Q: What is the starting design, and how does it sit? The binder is an antibody Fv, numbered sequentially along each chain, and the target is an acylphosphatase from Bacillales.

Target: MVRYHILVTGKVQGVGFRRFTQKQAVNLKIVGWVRNKLDGTVEIEAEGKPQNMNDFITLLWQGPLRAVVDQVQSQPIRGLKGYRRFVIKRNG

Starting Fv: VH: QVQLVQSGAEVKKPGSSVKVSCKASGYTFTKYIINWVRQAPGQGLEWMGRIALWNDRTDYNGKFKGRVTITADKSTSTAYMELSSLRSEDTAVYYCARLDPVRSPLDYWGQGTLVTVSS VL: DIVMTQTPLSLPVTPGEPASISCRSSKSLQISGGGSPLYWYLQKPGQSPQLLIYQSSKRFSGVPDRFSGSGSGTDFTLKISRVEAEDVGVYYCAQMLSYRWTFGGGTKVEIK

Co-folded model of the target and the binder:
């Protein structure tokens, strides 16, 4: 199990990105959360098996049909929070 | 074991086009992004554009104003960069480089292709 | 575009001594969660660039621990604790906050 902080930039708000992220996370057994940020980015914290995490991050580069993803910035975080599901969080 | 092998040096006349190839091996080609960067003699590095290999989306440096076309052939794991309407200031070494989608660096680079534009 | 400014432009060093290279960006590279999309490359004479540091401070595989990166916001530093002869070449900082890479002008490290 690994934990990542992930930031997605581009045309990524108002395009179904959070729902897309949650769907991919469930399919890949990733737990954590996603939210929109006031600066126009999408922020994610995710926990899962290493190979599933790599696939999850790669899918974020694609995004849903209406999105234009310019960059996915991902950084591993030491320690696990122990999330139990993947949720859409309030905007921050 | 990751390798990016580029096509050989070329000499071109002004107004013509050049197409440089970049053959990838040692990894899953369609899970990465190929960037093109050039370096004029004695100068620094200048980013030209990229292609995301999973959906063929391209992004270009507007400095080149449509003179650059980046493509890929997934069946041969080869990316291409074509530069049209060549000028003498396009004389440079052209590099392909792989972007790791997880960590985001240009982690592996081709050996470079010298393109010389002279009359 | 984000302009990357390196200092010094030329850095003659004696082997075994430390070296320090500064890189300043025209716009903050700070992102949520720490780390910055700031990278360091070495181009040895006659070679293509090779990655040294990614995410401002992380060493790439095979890079000796005498290389370290630090900094945040707009100010970043590459340090070489003890310069070796094989470290000669041009060092570039680079950023990729979005999809557009921009590079510093380079710092030529050479043995004096």

A: The structures here are computed, and every effect on binding comes from calculation rather than experiment. VH covers a target helix, with Ile33, Trp54, Leu99 and Pro101 gathered around the target's Trp61. Both chains meet the target strand running from Asp70 to Gln75, and VL's CDR-L1 reaches across to His5 and Lys37.

Q: VL Ser32 hydrogen-bonds to the target's Lys37 and, through its backbone, to His5. What would you anticipate from S32P?

A: Essentially no change in predicted binding, so the lead stays. Proline keeps the His5 bond and trades the Lys37 bond for packing against the target's Leu7, perhaps an even exchange.

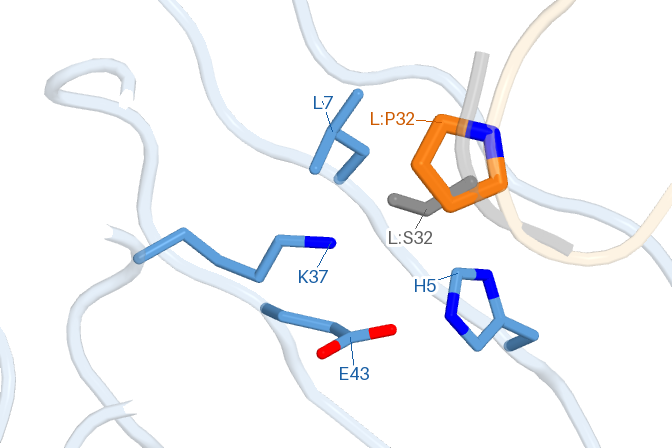
VL S32P near the target's His5, Leu7 and Lys37, with the old side chain gray, the new one orange and target residues blue. The close-ups each come from a single predicted structure, whose polar contacts are dashed; the text counts only contacts that most of the models share.

Q: VL Ser36 grazes the target's Gln75, and VL Tyr39 grazes Gln73. How does binding shift with S36G/Y39W?

A: Sharply downward in the prediction, with no reliable docking. Glycine may loosen the loop, or tryptophan may crowd it, but the two effects cannot be separated.

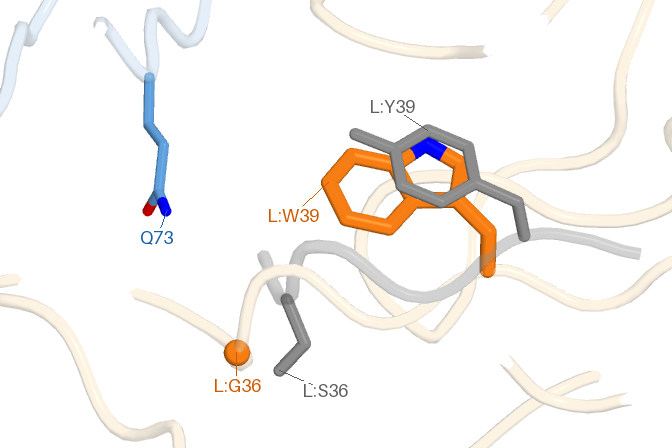
VL S36G/Y39W with the target's Gln73.

Q: VH Ser104, in CDR-H3, hydrogen-bonds to the target's Gln71 and the backbone of Val72. Would it be true to say S104K impairs recognition?

A: True, and severely, according to the model, which finds no convincing complex. A short hydroxyl suits close approach to the strand, where a long, charged lysine probably cannot fit.

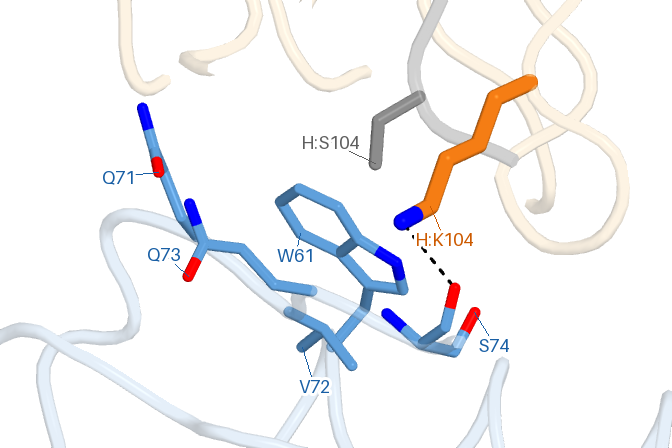
VH S104K beside the target's Trp61 and Gln71 to Ser74.

Q: VL Pro37 rests against the target's Gln73. Which way does affinity move with P37L?

A: Predicted affinity falls steeply, and the Fv's placement becomes uncertain. Leucine is also nonpolar, but it is larger and lacks the ring that may hold CDR-L1 in shape.

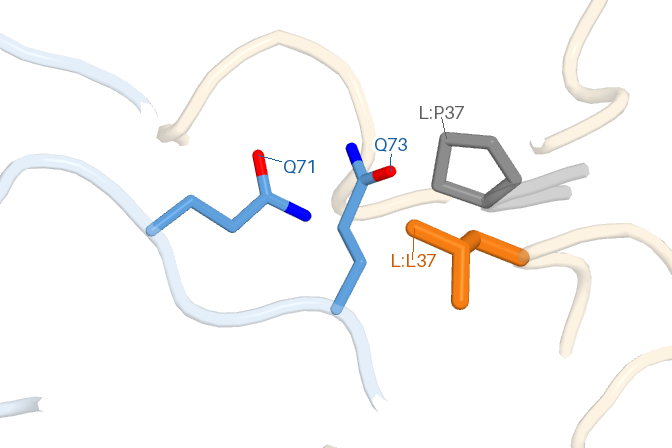
VL P37L with the target's Gln71 and Gln73.

Q: VL Gly33 only brushes the target's His5 and Gln75. Does G33A bind more or less avidly than the current lead?

A: Far less avidly, by prediction, with no dependable binding mode. Such faint contacts do not explain that, though the loop may need a backbone bend that comes easily only to glycine.

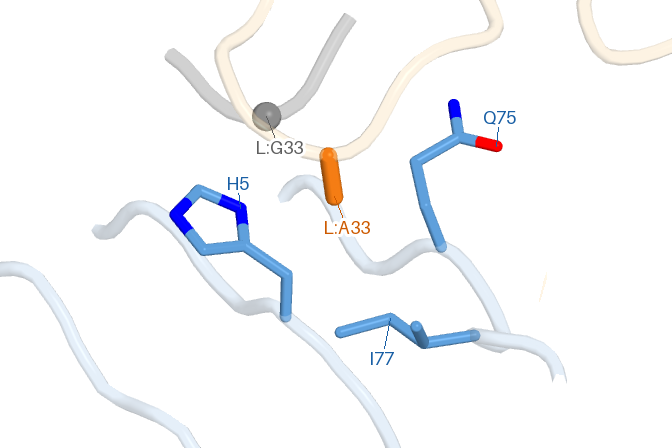
VL G33A near the target's His5, Gln75 and Ile77.

Q: VH Arg50, in CDR-H2, hydrogen-bonds to the backbone of the target's Asp70. What would you expect from R50V?

A: A large computed decline, leaving no trustworthy pose. Valine has neither the reach nor a side-chain donor for that bond, which likely helps anchor the strand.

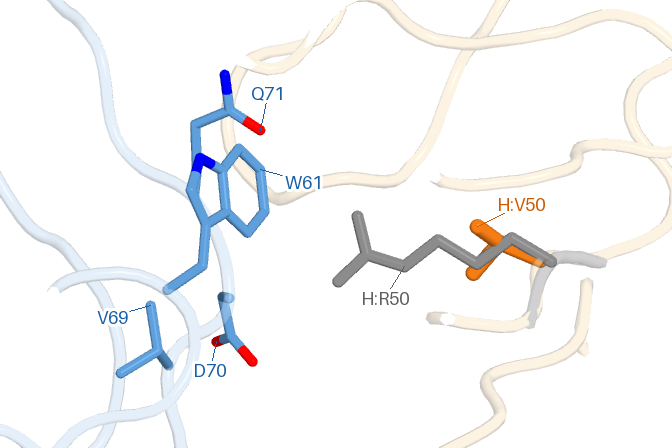
VH R50V, laid onto the earlier design's pose, near the target's Trp61 and Val69 to Gln71.

Q: VH Arg57 makes a salt bridge with the target's Asp70 and a hydrogen bond to the Val69 backbone. Does R57Q shift binding?

A: It shifts far downward in the model, and the docking is unreliable. Glutamine can donate hydrogen bonds but is shorter and neutral, suggesting that charge or reach matters here.

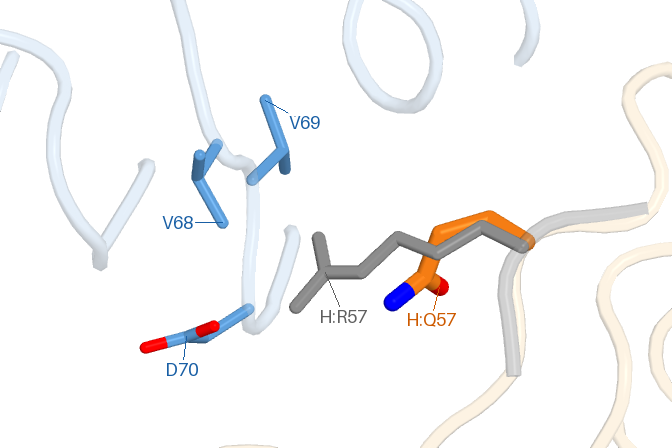
VH R57Q, laid onto the earlier design's pose, near the target's Val68, Val69 and Asp70.

Q: VL Met96, in CDR-L3, lies against the target's Gln71, and its backbone bonds to Gln73. Suppose I say M96N impairs recognition. True?

A: Not true; predicted recognition improves, and this becomes the current lead. Asn96 makes backbone hydrogen bonds to both glutamines, although VH Ser104 loses its bond to Gln71. A smaller, polar residue may let the loop fit this polar strand better.

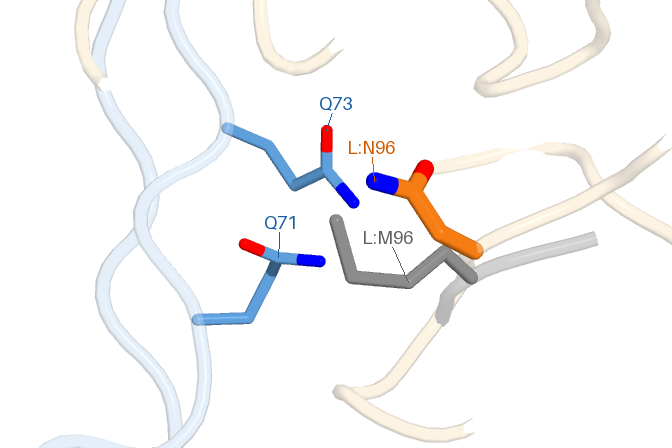
VL M96N with the target's Gln71 and Gln73.

Q: Back to VL Pro37, against the target's Gln73. In which direction does P37Y move affinity?

A: Downward, as modelled, so Pro37 stays. Tyrosine still meets Gln73 and adds a hydrogen bond to the target's Ser74 backbone, but VL Asn96 loses its bond to Gln73. As with leucine, a bulkier residue without proline's constraint may disturb the surrounding fit.

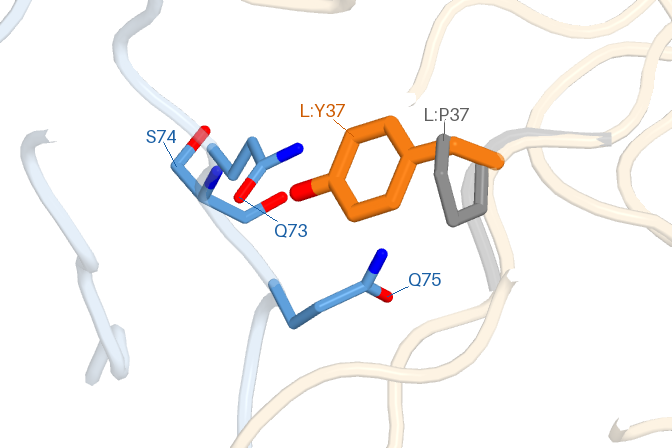
VL P37Y beside the target's Gln73, Ser74 and Gln75.

Q: VL Tyr99 leans on the target's Asp70. Is Y99V more or less avid than the current lead?

A: More avid in the prediction, so the edit is carried forward. Valine leans on the same aspartate, so the contacts leave the gain unexplained. A compact side chain may simply be easier to accommodate.

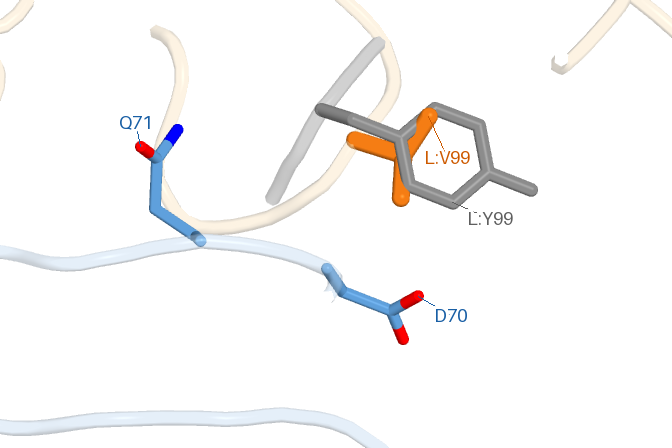
VL Y99V with the target's Asp70 and Gln71.

Q: VH Arg57 now touches the target's Val68 as well as bonding to Val69 and Asp70, and VL Ile31 sits against Gln73. What would you anticipate from VH R57S/VL I31F?

A: A steep predicted decline. Ser57 has no lasting contact with the target. Phe31 meets Gln73 and Gln75, but VL Ser32 loses its bonds to His5 and Lys37, and VL Pro37 leaves Gln73. Losing the arginine plausibly hurts, as with R57Q, though the bulky ring may also displace CDR-L1.

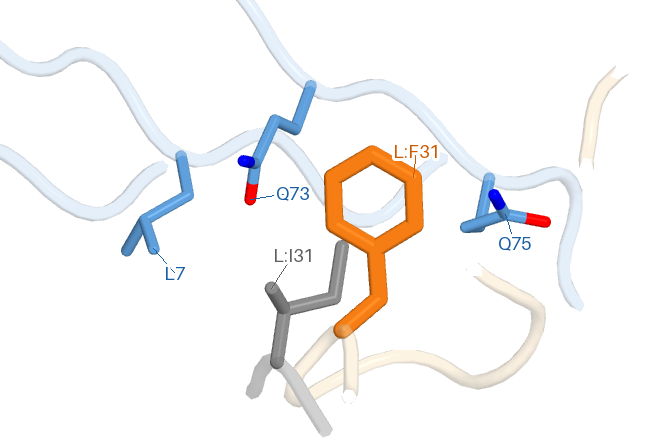
The VL I31F edit with the target's Leu7, Gln73 and Gln75.

Q: VL Gly35 makes only glancing contact with the target's Gln75. How does binding shift, if at all, with G35A?

A: Computed binding hardly shifts, and the lead is unchanged. Ala35 gains a backbone hydrogen bond to Gln75 without evident benefit. This position seems to have room for a methyl group, unlike VL Gly33.

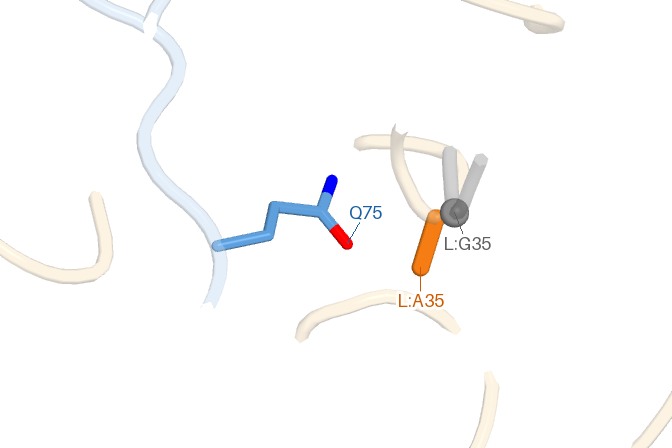
VL G35A beside the target's Gln75.

Q: VH Pro105 has no persistent target contact, and VL Ile31 sits against the target's Gln73. Is it true that VH P105Y/VL I31L impairs recognition?

A: No; modelled recognition improves, and both edits enter the current lead. Tyr105 makes no stable contact either, while Leu31 touches the target's Leu7 as well as Gln73. VL Gly34 gains a backbone bond to Gln75, and VL Gln55 swaps its bond to the Ser74 backbone for packing on Gln75. VL Ser32 loses its His5 bond. The leucine pairing may help, but Tyr105 could act by reshaping CDR-H3, so neither edit earns sole credit.

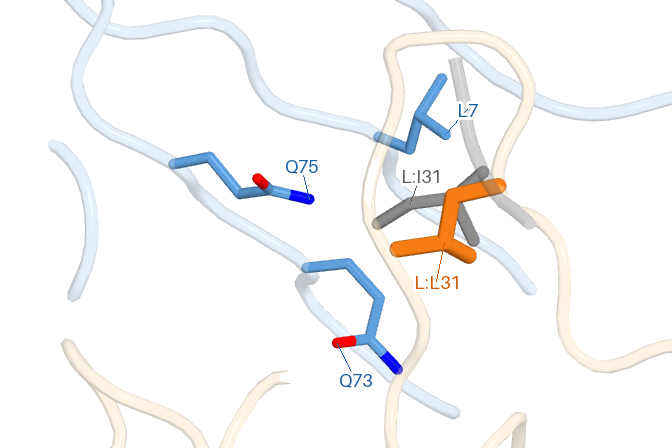
The VL I31L edit with the target's Leu7, Gln73 and Gln75.

Q: VH Pro101 presses against the target's Trp61 and hydrogen-bonds to it through the backbone. Where does affinity go with P101L?

A: Predicted affinity stays about level, and proline is kept. Leucine preserves both interactions, though VL Asn96 loses a hydrogen bond to Gln71. Either nonpolar side chain appears able to cover the indole ring.

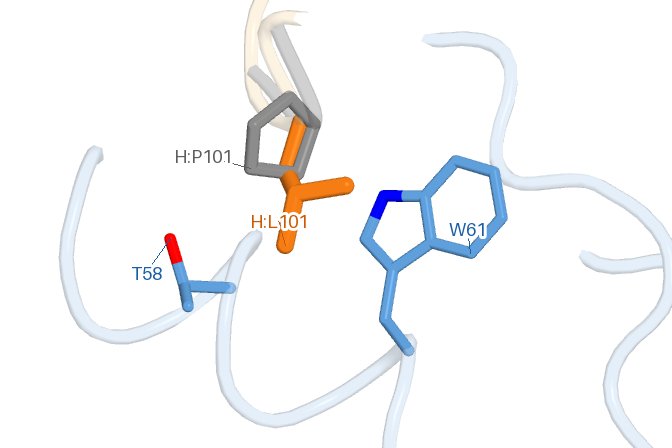
VH P101L with the target's Thr58 and Trp61.

Q: VH Arg103 skims the target's Tyr4 and Asn54. Does R103H bind more or less avidly than the current lead?

A: About equally, by calculation, so the edit is not adopted. Histidine holds no consistent contact, suggesting that the arginine contributes little.

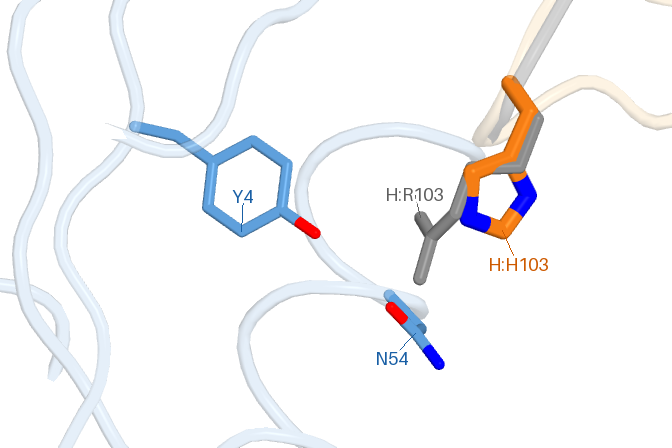
VH R103H near the target's Tyr4 and Asn54.

Q: VL Ser32 still hydrogen-bonds to the target's Lys37. What would you expect from S32R?

A: Essentially no predicted change, and serine stays. Arginine regains the backbone bond to His5 and lies against Leu7 and Lys37, but puts a positive charge near that lysine. The gains and the repulsion may cancel.

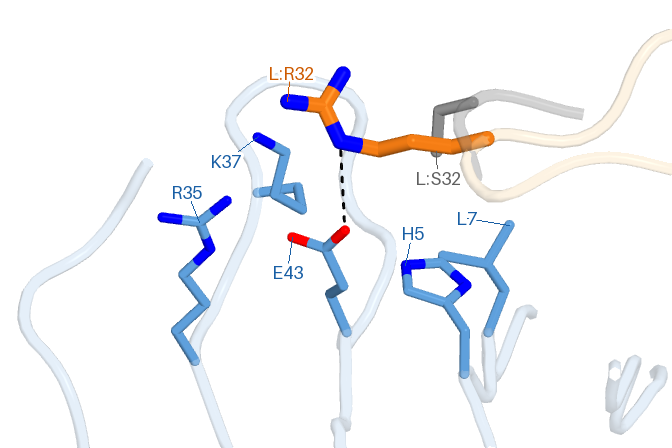
VL S32R among the target's His5, Leu7, Arg35, Lys37 and Glu43.

Q: Which design is best overall?

A: The one carrying VH P105Y and VL I31L/M96N/Y99V. Its predicted binding is far better than the starting design's, and its interface is modelled with confidence.

Final Fv: VH: QVQLVQSGAEVKKPGSSVKVSCKASGYTFTKYIINWVRQAPGQGLEWMGRIALWNDRTDYNGKFKGRVTITADKSTSTAYMELSSLRSEDTAVYYCARLDPVRSYLDYWGQGTLVTVSS VL: DIVMTQTPLSLPVTPGEPASISCRSSKSLQLSGGGSPLYWYLQKPGQSPQLLIYQSSKRFSGVPDRFSGSGSGTDFTLKISRVEAEDVGVYYCAQNLSVRWTFGGGTKVEIK

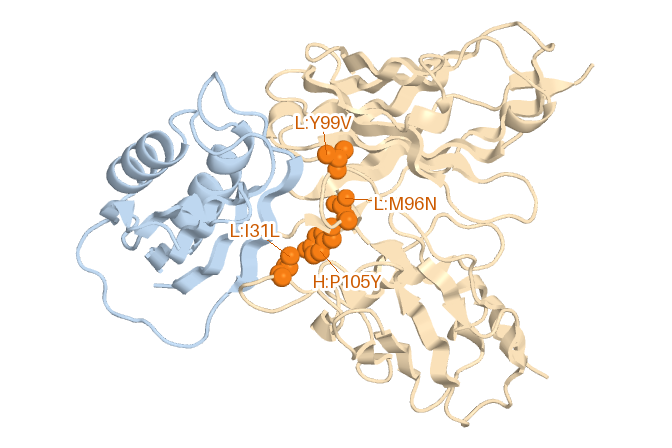
The whole final complex, with the target pale blue, the binder pale orange and the side chains that differ from the start as orange spheres.

Q: What does this target want from a binder?

A: The predictions favor nonpolar cover for the target's Trp61, supplied by VH Ile33, Trp54, Leu99 and either proline or leucine at 101. Along the target's Asp70 to Gln75 strand, they favor hydrogen bonds and compact residues: VH Ser104 and VL Asn96 and Val99, with VL Asn96, Leu97 and Ser98 bonding through their backbones. They also favor arginine at VH 50, which reaches the Asp70 backbone, and at VH 57, although the latter's contacts are not evident in the final model.

In CDR-L1, they favor keeping Gly33 and Pro37. VL Leu31 beside the target's Leu7 does well, though it is tested only together with VH Tyr105. VL 32 and 35 and VH 103 tolerate the substitutions tried. What the predictions argue against is shortening either CDR-H2 arginine, putting lysine at VH 104, replacing VL Gly33 or Pro37 with something larger, and the combined VL S36G/Y39W edit.